The target was an ArsR-type helix-turn-helix domain-containing protein from the Asgard archaea, possibly represented here by a single domain. Its binding site lay toward the C-terminus, where a strand and a short helix offered hydrophobic side chains among charged ones.

Target sequence: MSSKINNWLELINKKKSKKEYIKELKEKVQAIKKEEEFKKDLTYFTALGNELRLVILKLLESESLCTCVLAETFGMSESSISHHLRILENAGLIIGSKKGLYIAYYTKSNLIAELSEKE

The binder was a nanobody, numbered sequentially along its chain, that began as: QVQLVESGGGLVQAGGSLRLSCAASGSGIRVVVMGWYRQAPGKQRELVAVISSDGLIKYADSVEGRSTISSDNAKNTVYLQLSSLKPEDTAVYYCNAGIIFPEGDGLLHSYWGQGTQVTVSS

Computed backbone of the complex, before any changes:
Amino acid sequence: MSSKINNWLELINKKKSKKEYIKELKEKVQAIKKEEEFKKDLTYFTALGNELRLVILKLLESESLCTCVLAETFGMSESSISHHLRILENAGLIIGSKKGLYIAYYTKSNLIAELSEKE
Amino acid sequence: QVQLVESGGGLVQAGGSLRLSCAASGSGIRVVVMGWYRQAPGKQRELVAVISSDGLIKYADSVEGRSTISSDNAKNTVYLQLSSLKPEDTAVYYCNAGIIFPEGDGLLHSYWGQGTQVTVSS
Repeated sequence: MSSKINNWLELINKKKSKKEYIKELKEKVQAIKKEEEFKKDLTYFTALGNELRLVILKLLESESLCTCVLAETFGMSESSISHHLRILENAGLIIGSKKGLYIAYYTKSNLIAELSEKE
Repeated sequence: QVQLVESGGGLVQAGGSLRLSCAASGSGIRVVVMGWYRQAPGKQRELVAVISSDGLIKYADSVEGRSTISSDNAKNTVYLQLSSLKPEDTAVYYCNAGIIFPEGDGLLHSYWGQGTQVTVSS
């Protein structure tokens, strides 16, 4: 009996064996996963796929905030908030900068706005 | 270690133009923002223009309409085109870069160039 895959290959007039064709696709899958742009996209969309992190990003659009303020605002531990901030940082969505004994977090747009403001 | 290499300063007549450039180099850096500041004798250093890696731009009011900032992210290089120059534009112009090291502490660090003199004569 022909396999469904062999029937598909015949339908699309592919002149390769099932084994050869599937091997080539598996190699393409590995090549795609190794692309730096693919890895960046995955990190970016994974970071955005969370309600708490989307809200944090919205809050940061208007002002910089530290971990302690975010923790108090959401009723969460600082370690739990820090986990989410690290995911956003690794995705390139926010930037931490020292401000006294605190780390203030910024989006790029908020950073530019603050750099252009007078005292 | 980060190096900012500035060029393009000098003496120019009023009404003239100059193009400043600044290239950031260093192992493992990610440039987030670059810009230009200036300091005239006896005055505080002030923002001239800044551009983010995403292409967000801000200009100081004093140079808006007379300056254009741009970047080449592949070369970590920022450019400032100054036109219709006036004697009050005379200052030392400093390149600034906000840089992170993804494999370091991941925090934003600020680096400054040595400055390049721009002198506008009447």

All structures and changes in binding came from computer prediction, and none was measured in the laboratory. Each variant added binder mutations to the best design so far, called the reference.

The first mutation, p.Lys58Leu, replaced a CDR2 lysine that lay against target Ile112 and Ser116. For binding, it was predicted to be inconsequential, and it was not kept. Leucine touched the same residues, suggesting that the lysine's hydrocarbon stem had mattered more than its charge.

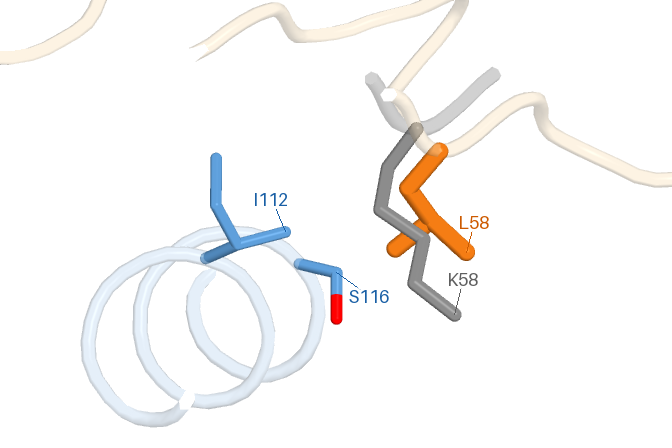
p.Lys58Leu beside target Ile112 and Ser116, with the old side chain gray, the new one orange and target residues blue. Only one of the repeated predictions is pictured each time, with dashes for its possible hydrogen bonds; a bond that most other predictions lack is treated as absent in the text.

The mutation p.Asp54Gln removed a CDR2 aspartate that formed a salt bridge with target Lys108. In the model, this variant looked like a far worse binder than the reference, and it could not be placed reliably. Glutamine is longer and uncharged, so it may have disturbed both the attraction to lysine and the loop's shape.

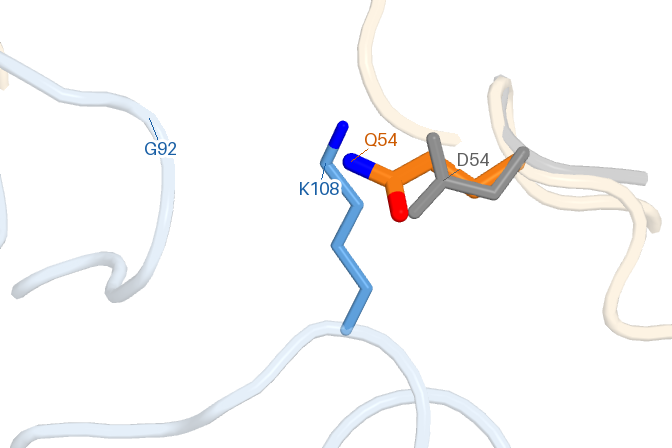
p.Asp54Gln laid onto the earlier design's pose, with target Gly92 and Lys108.

The pair p.Ser52Lys and p.Leu56Tyr altered CDR2 where serine met target Ile112 and leucine met target Lys108 and Ser109. The model suggested far lower affinity than before, with no dependable pose. Crowding or repulsion from target Lys108 was plausible, but neither mutation could be singled out.

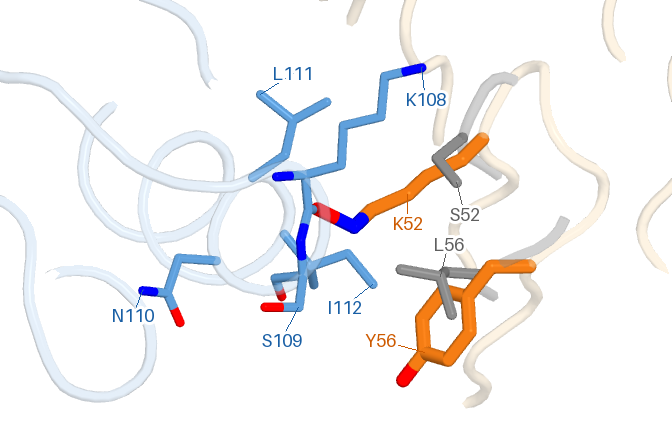
p.Ser52Lys and p.Leu56Tyr with the target stretch from Lys108 to Ile112.

With p.Ser53Tyr, an aromatic ring replaced a CDR2 serine hydrogen-bonded to target Lys108. Judged against the reference, the predicted hold was looser. Tyrosine only grazed that lysine, probably because its hydroxyl sat too far out to reproduce the bond.

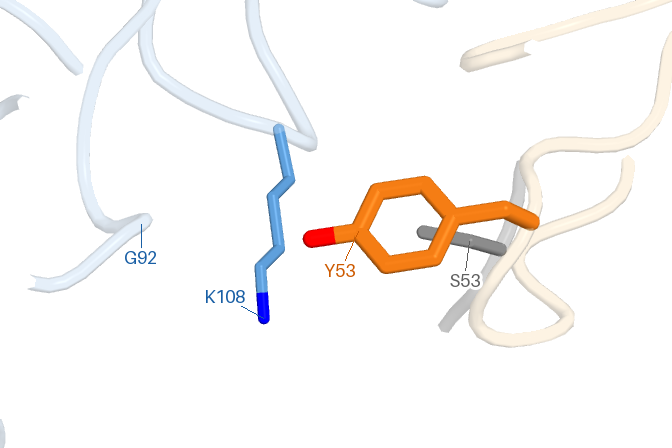
p.Ser53Tyr near target Gly92 and Lys108.

The same serine was changed by p.Ser53Asp, together with p.Lys58Arg at the contact with target Ile112 and Ser116. The computed hold was stronger, and this variant became the reference, carrying both mutations forward. Binder Asp53 formed a salt bridge with target Lys108, while binder Asp54 gave up its own. Arginine retained the lysine's partners. A better-placed negative charge might explain the gain, although the mutations were not tested separately.

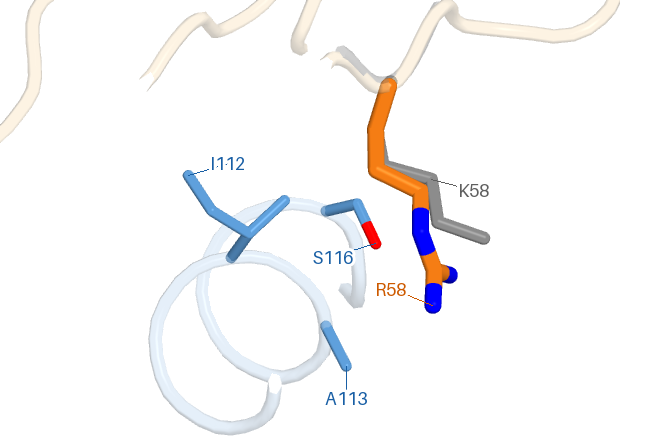
p.Lys58Arg with target Ile112, Ala113 and Ser116.

Next, p.Arg58Tyr replaced that arginine on target Ile112 and Ser116. No net effect on binding was predicted, so arginine stayed. Tyrosine kept target Ser116 and hydrogen-bonded to target Glu119, but left Ile112, while binder Leu108 lost touch with target Ser97. The gains and losses apparently balanced.

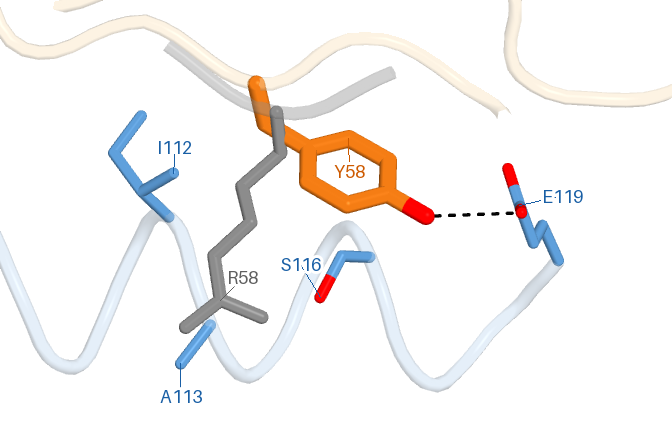
p.Arg58Tyr among target Ile112, Ala113, Ser116 and Glu119.

The mutations p.Ser52Asn and p.Leu56Ala enlarged the serine beside target Ile112 and trimmed the leucine covering target Lys108 and Ser109. Together they were predicted to harm binding. Asparagine still met Ile112, but alanine merely brushed it and lost the leucine's partners. Binder Arg58 also left Ile112, although binder Asp54 regained its salt bridge. Reduced packing was a likely cause, with each mutation's share unknown.

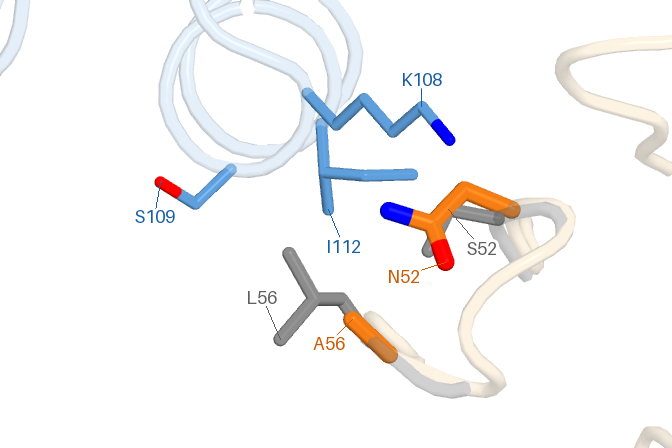
p.Ser52Asn and p.Leu56Ala with target Lys108, Ser109 and Ile112.

The mutation p.Asp54Tyr replaced an aspartate that now made only glancing contact with target Lys108. The modelled variant looked like a far worse binder, and its position on the target was uncertain. Direct contacts did not explain this. As with glutamine, the change may have cost local negative charge or support for the loop.

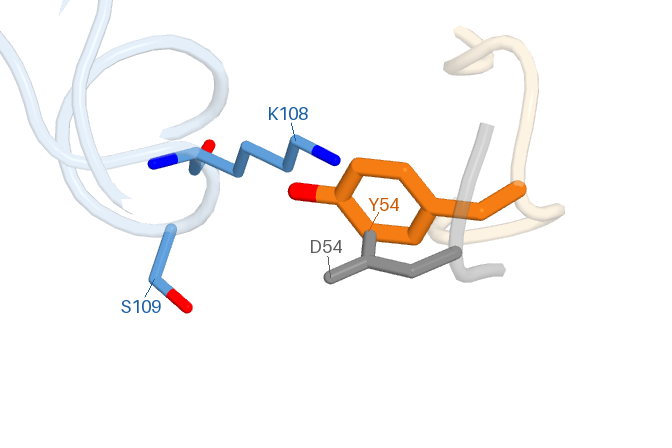
p.Asp54Tyr near target Lys108 and Ser109.

In CDR3, p.Gly106Gln added a side chain where glycine skimmed target Glu89 and Gly96. The model left affinity about where it was, and glycine was retained. Glutamine only brushed those residues and target Asn90, and binder Leu108 lost target Ser97. This position seemed peripheral to the interface.

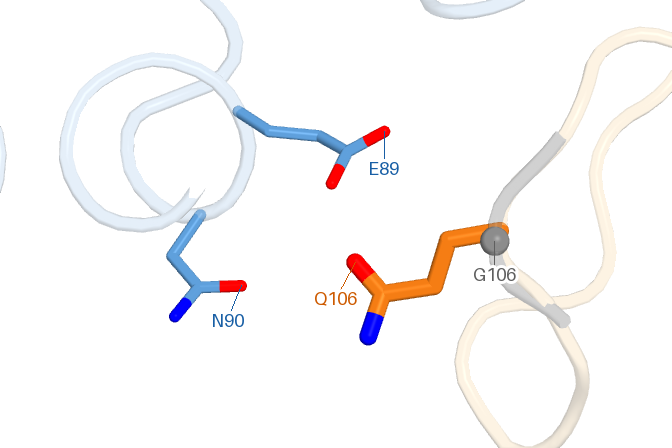
p.Gly106Gln beside target Glu89 and Asn90.

The mutation p.Ser52Ile made the serine against target Ile112 bulkier and hydrophobic. Relative to the reference, the expected hold was looser. Yet isoleucine touched both target Lys108 and Ile112, and binder Arg58 gained a hydrogen bond to target Ser116. These contacts did not account for the loss. Since every variant enlarging this serine had fared worse, space may have been limited.

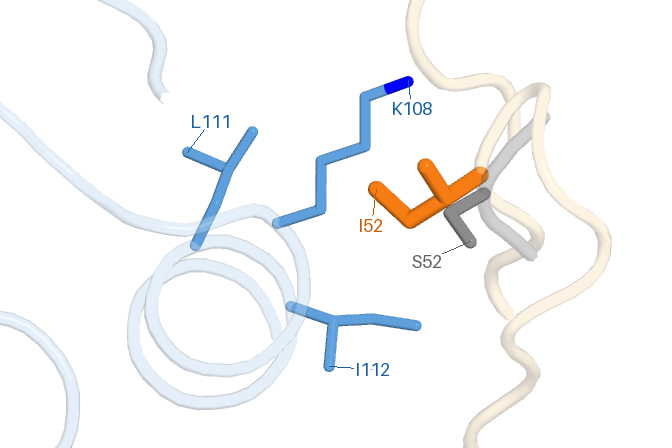
p.Ser52Ile with target Lys108, Leu111 and Ile112.

The pair p.Val32Asn and p.Leu107Pro changed a CDR1 valine resting on target Ile95 and a CDR3 leucine resting on target Gly96 and Ile103. The predicted hold was much weaker, and no trustworthy pose emerged. Asparagine may have suited the hydrophobic surface poorly, or proline may have distorted the loop next to binder Leu108, whose backbone hydrogen-bonded to target Gly96.

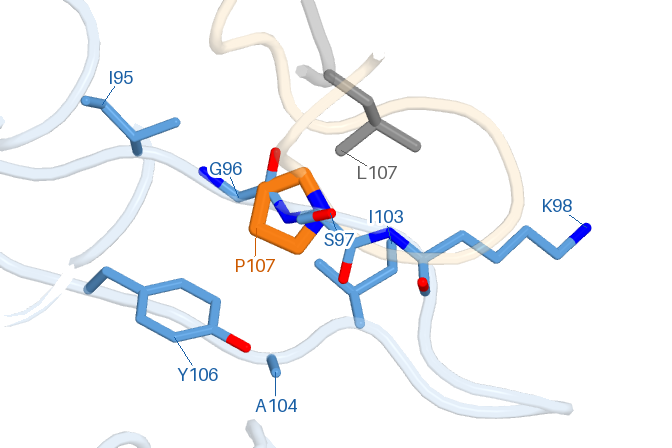
p.Leu107Pro laid onto the earlier design's pose, with target Ile95 to Lys98, Ile103, Ala104 and Tyr106.

The mutations p.Val33Ile and p.Leu107Phe enlarged a CDR1 valine touching target Ile112 and Leu115, and the same CDR3 leucine. What followed was a predicted impairment of binding. Isoleucine additionally reached target Leu111, and phenylalanine reached target Lys98. Binder Leu56 gained target Ile112, but binder Ser52 lost it, and binder Leu108 lost target Ser97. Extra bulk at either position may have shifted an already close fit.

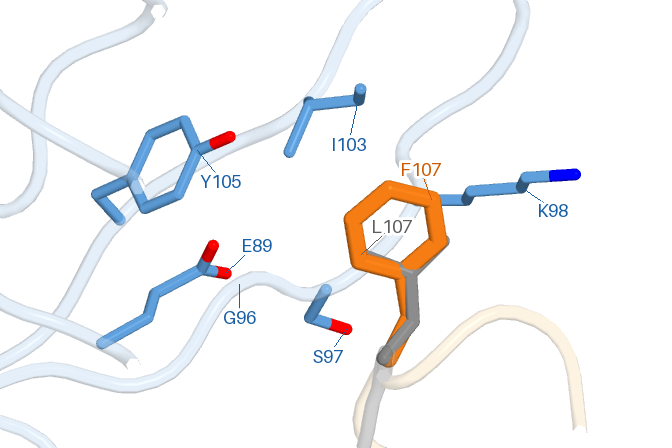
p.Leu107Phe with target Glu89, Gly96 to Lys98, Ile103 and Tyr105.

The pair p.Val32Asp and p.Arg58His replaced the valine on target Ile95 and the arginine on target Ile112 and Ser116. The computed effect on binding was harmful. Both kept their partners, with aspartate adding a salt bridge to target Lys108 and histidine a hydrogen bond to Ser116. Binder Leu108 again lost target Ser97. Placing a charge against Ile95 may have outweighed the new bonds, though histidine could also have contributed.

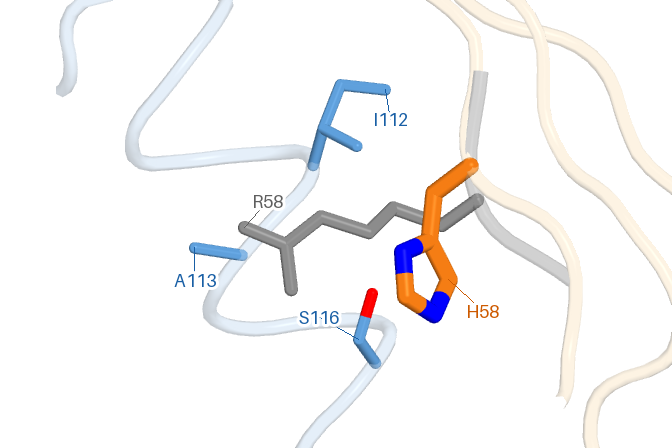
p.Arg58His with target Ile112, Ala113 and Ser116.

The mutation p.Gly98Lys replaced a CDR3 glycine that had no consistent target contact. In the prediction, this variant looked like a better binder, and it became the reference. Lysine lay against target Leu115, presumably through its hydrocarbon stem, and the interface rearranged. In the framework, binder Gln44 met target Lys118, and binder Arg45 made a backbone hydrogen bond with target Glu119. Binder Val32 moved from target Ile95 to Lys108, while binder Leu47 and Ser52 lost target Ser116 and Ile112, respectively. The benefit probably came from engaging the target's tail more fully.

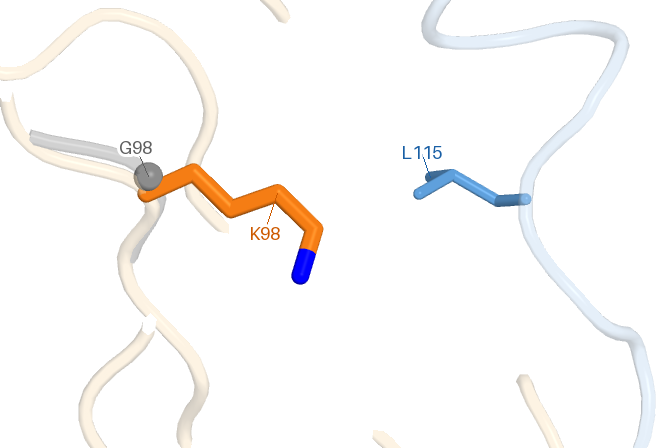
p.Gly98Lys against target Leu115.

The mutations p.Asp54Leu and p.Arg58Tyr replaced the aspartate grazing target Lys108 and an arginine that now had several roles. It rested on target Ile112, hydrogen-bonded to the backbone of target Ile112, Ala113 and Leu115, and formed a salt bridge with target Glu117. The model suggested far lower affinity and gave no reliable pose. Losing binder Asp54 had been costly before, but the previously tolerated tyrosine could now have disrupted the arginine's network too.

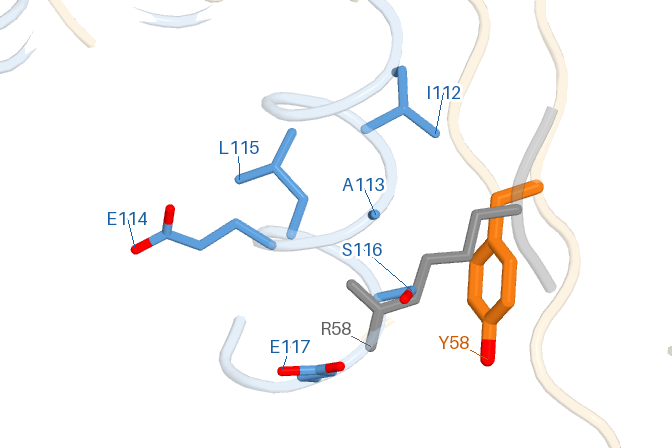
p.Arg58Tyr with the target stretch from Ile112 to Glu117.

The best design therefore carried p.Ser53Asp, p.Lys58Arg and p.Gly98Lys. It was predicted to bind far better than the starting nanobody, with moderate confidence in the interface.

Final sequence: QVQLVESGGGLVQAGGSLRLSCAASGSGIRVVVMGWYRQAPGKQRELVAVISDDGLIRYADSVEGRSTISSDNAKNTVYLQLSSLKPEDTAVYYCNAKIIFPEGDGLLHSYWGQGTQVTVSS

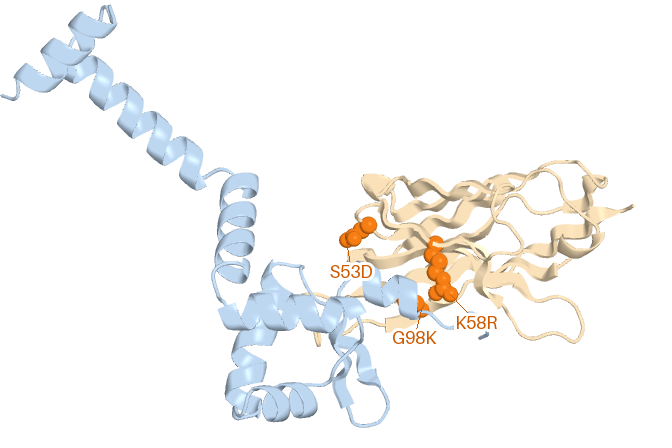
The final complex, with the target pale blue, the binder pale orange and side chains differing from the start as orange spheres.

For this target, the predictions favored aspartate at binder position 53 facing target Lys108, with aspartate at 54, a small serine at 52 and leucine at 56 alongside. Along the target's strand, they favored binder Leu107 and Leu108, supplying aliphatic packing and a backbone hydrogen bond. The target's tail was best engaged by long side chains, binder Lys98 on Leu115 and binder Arg58 reaching the backbone and Glu117, supported by framework residues 44 to 47. They argued most strongly against replacing binder Asp54, and also against bulk at 52 or 53. Paired mutations gave less certain warnings against polar residues at binder position 32, enlargement at 33, and replacing the leucines at 56 or 107.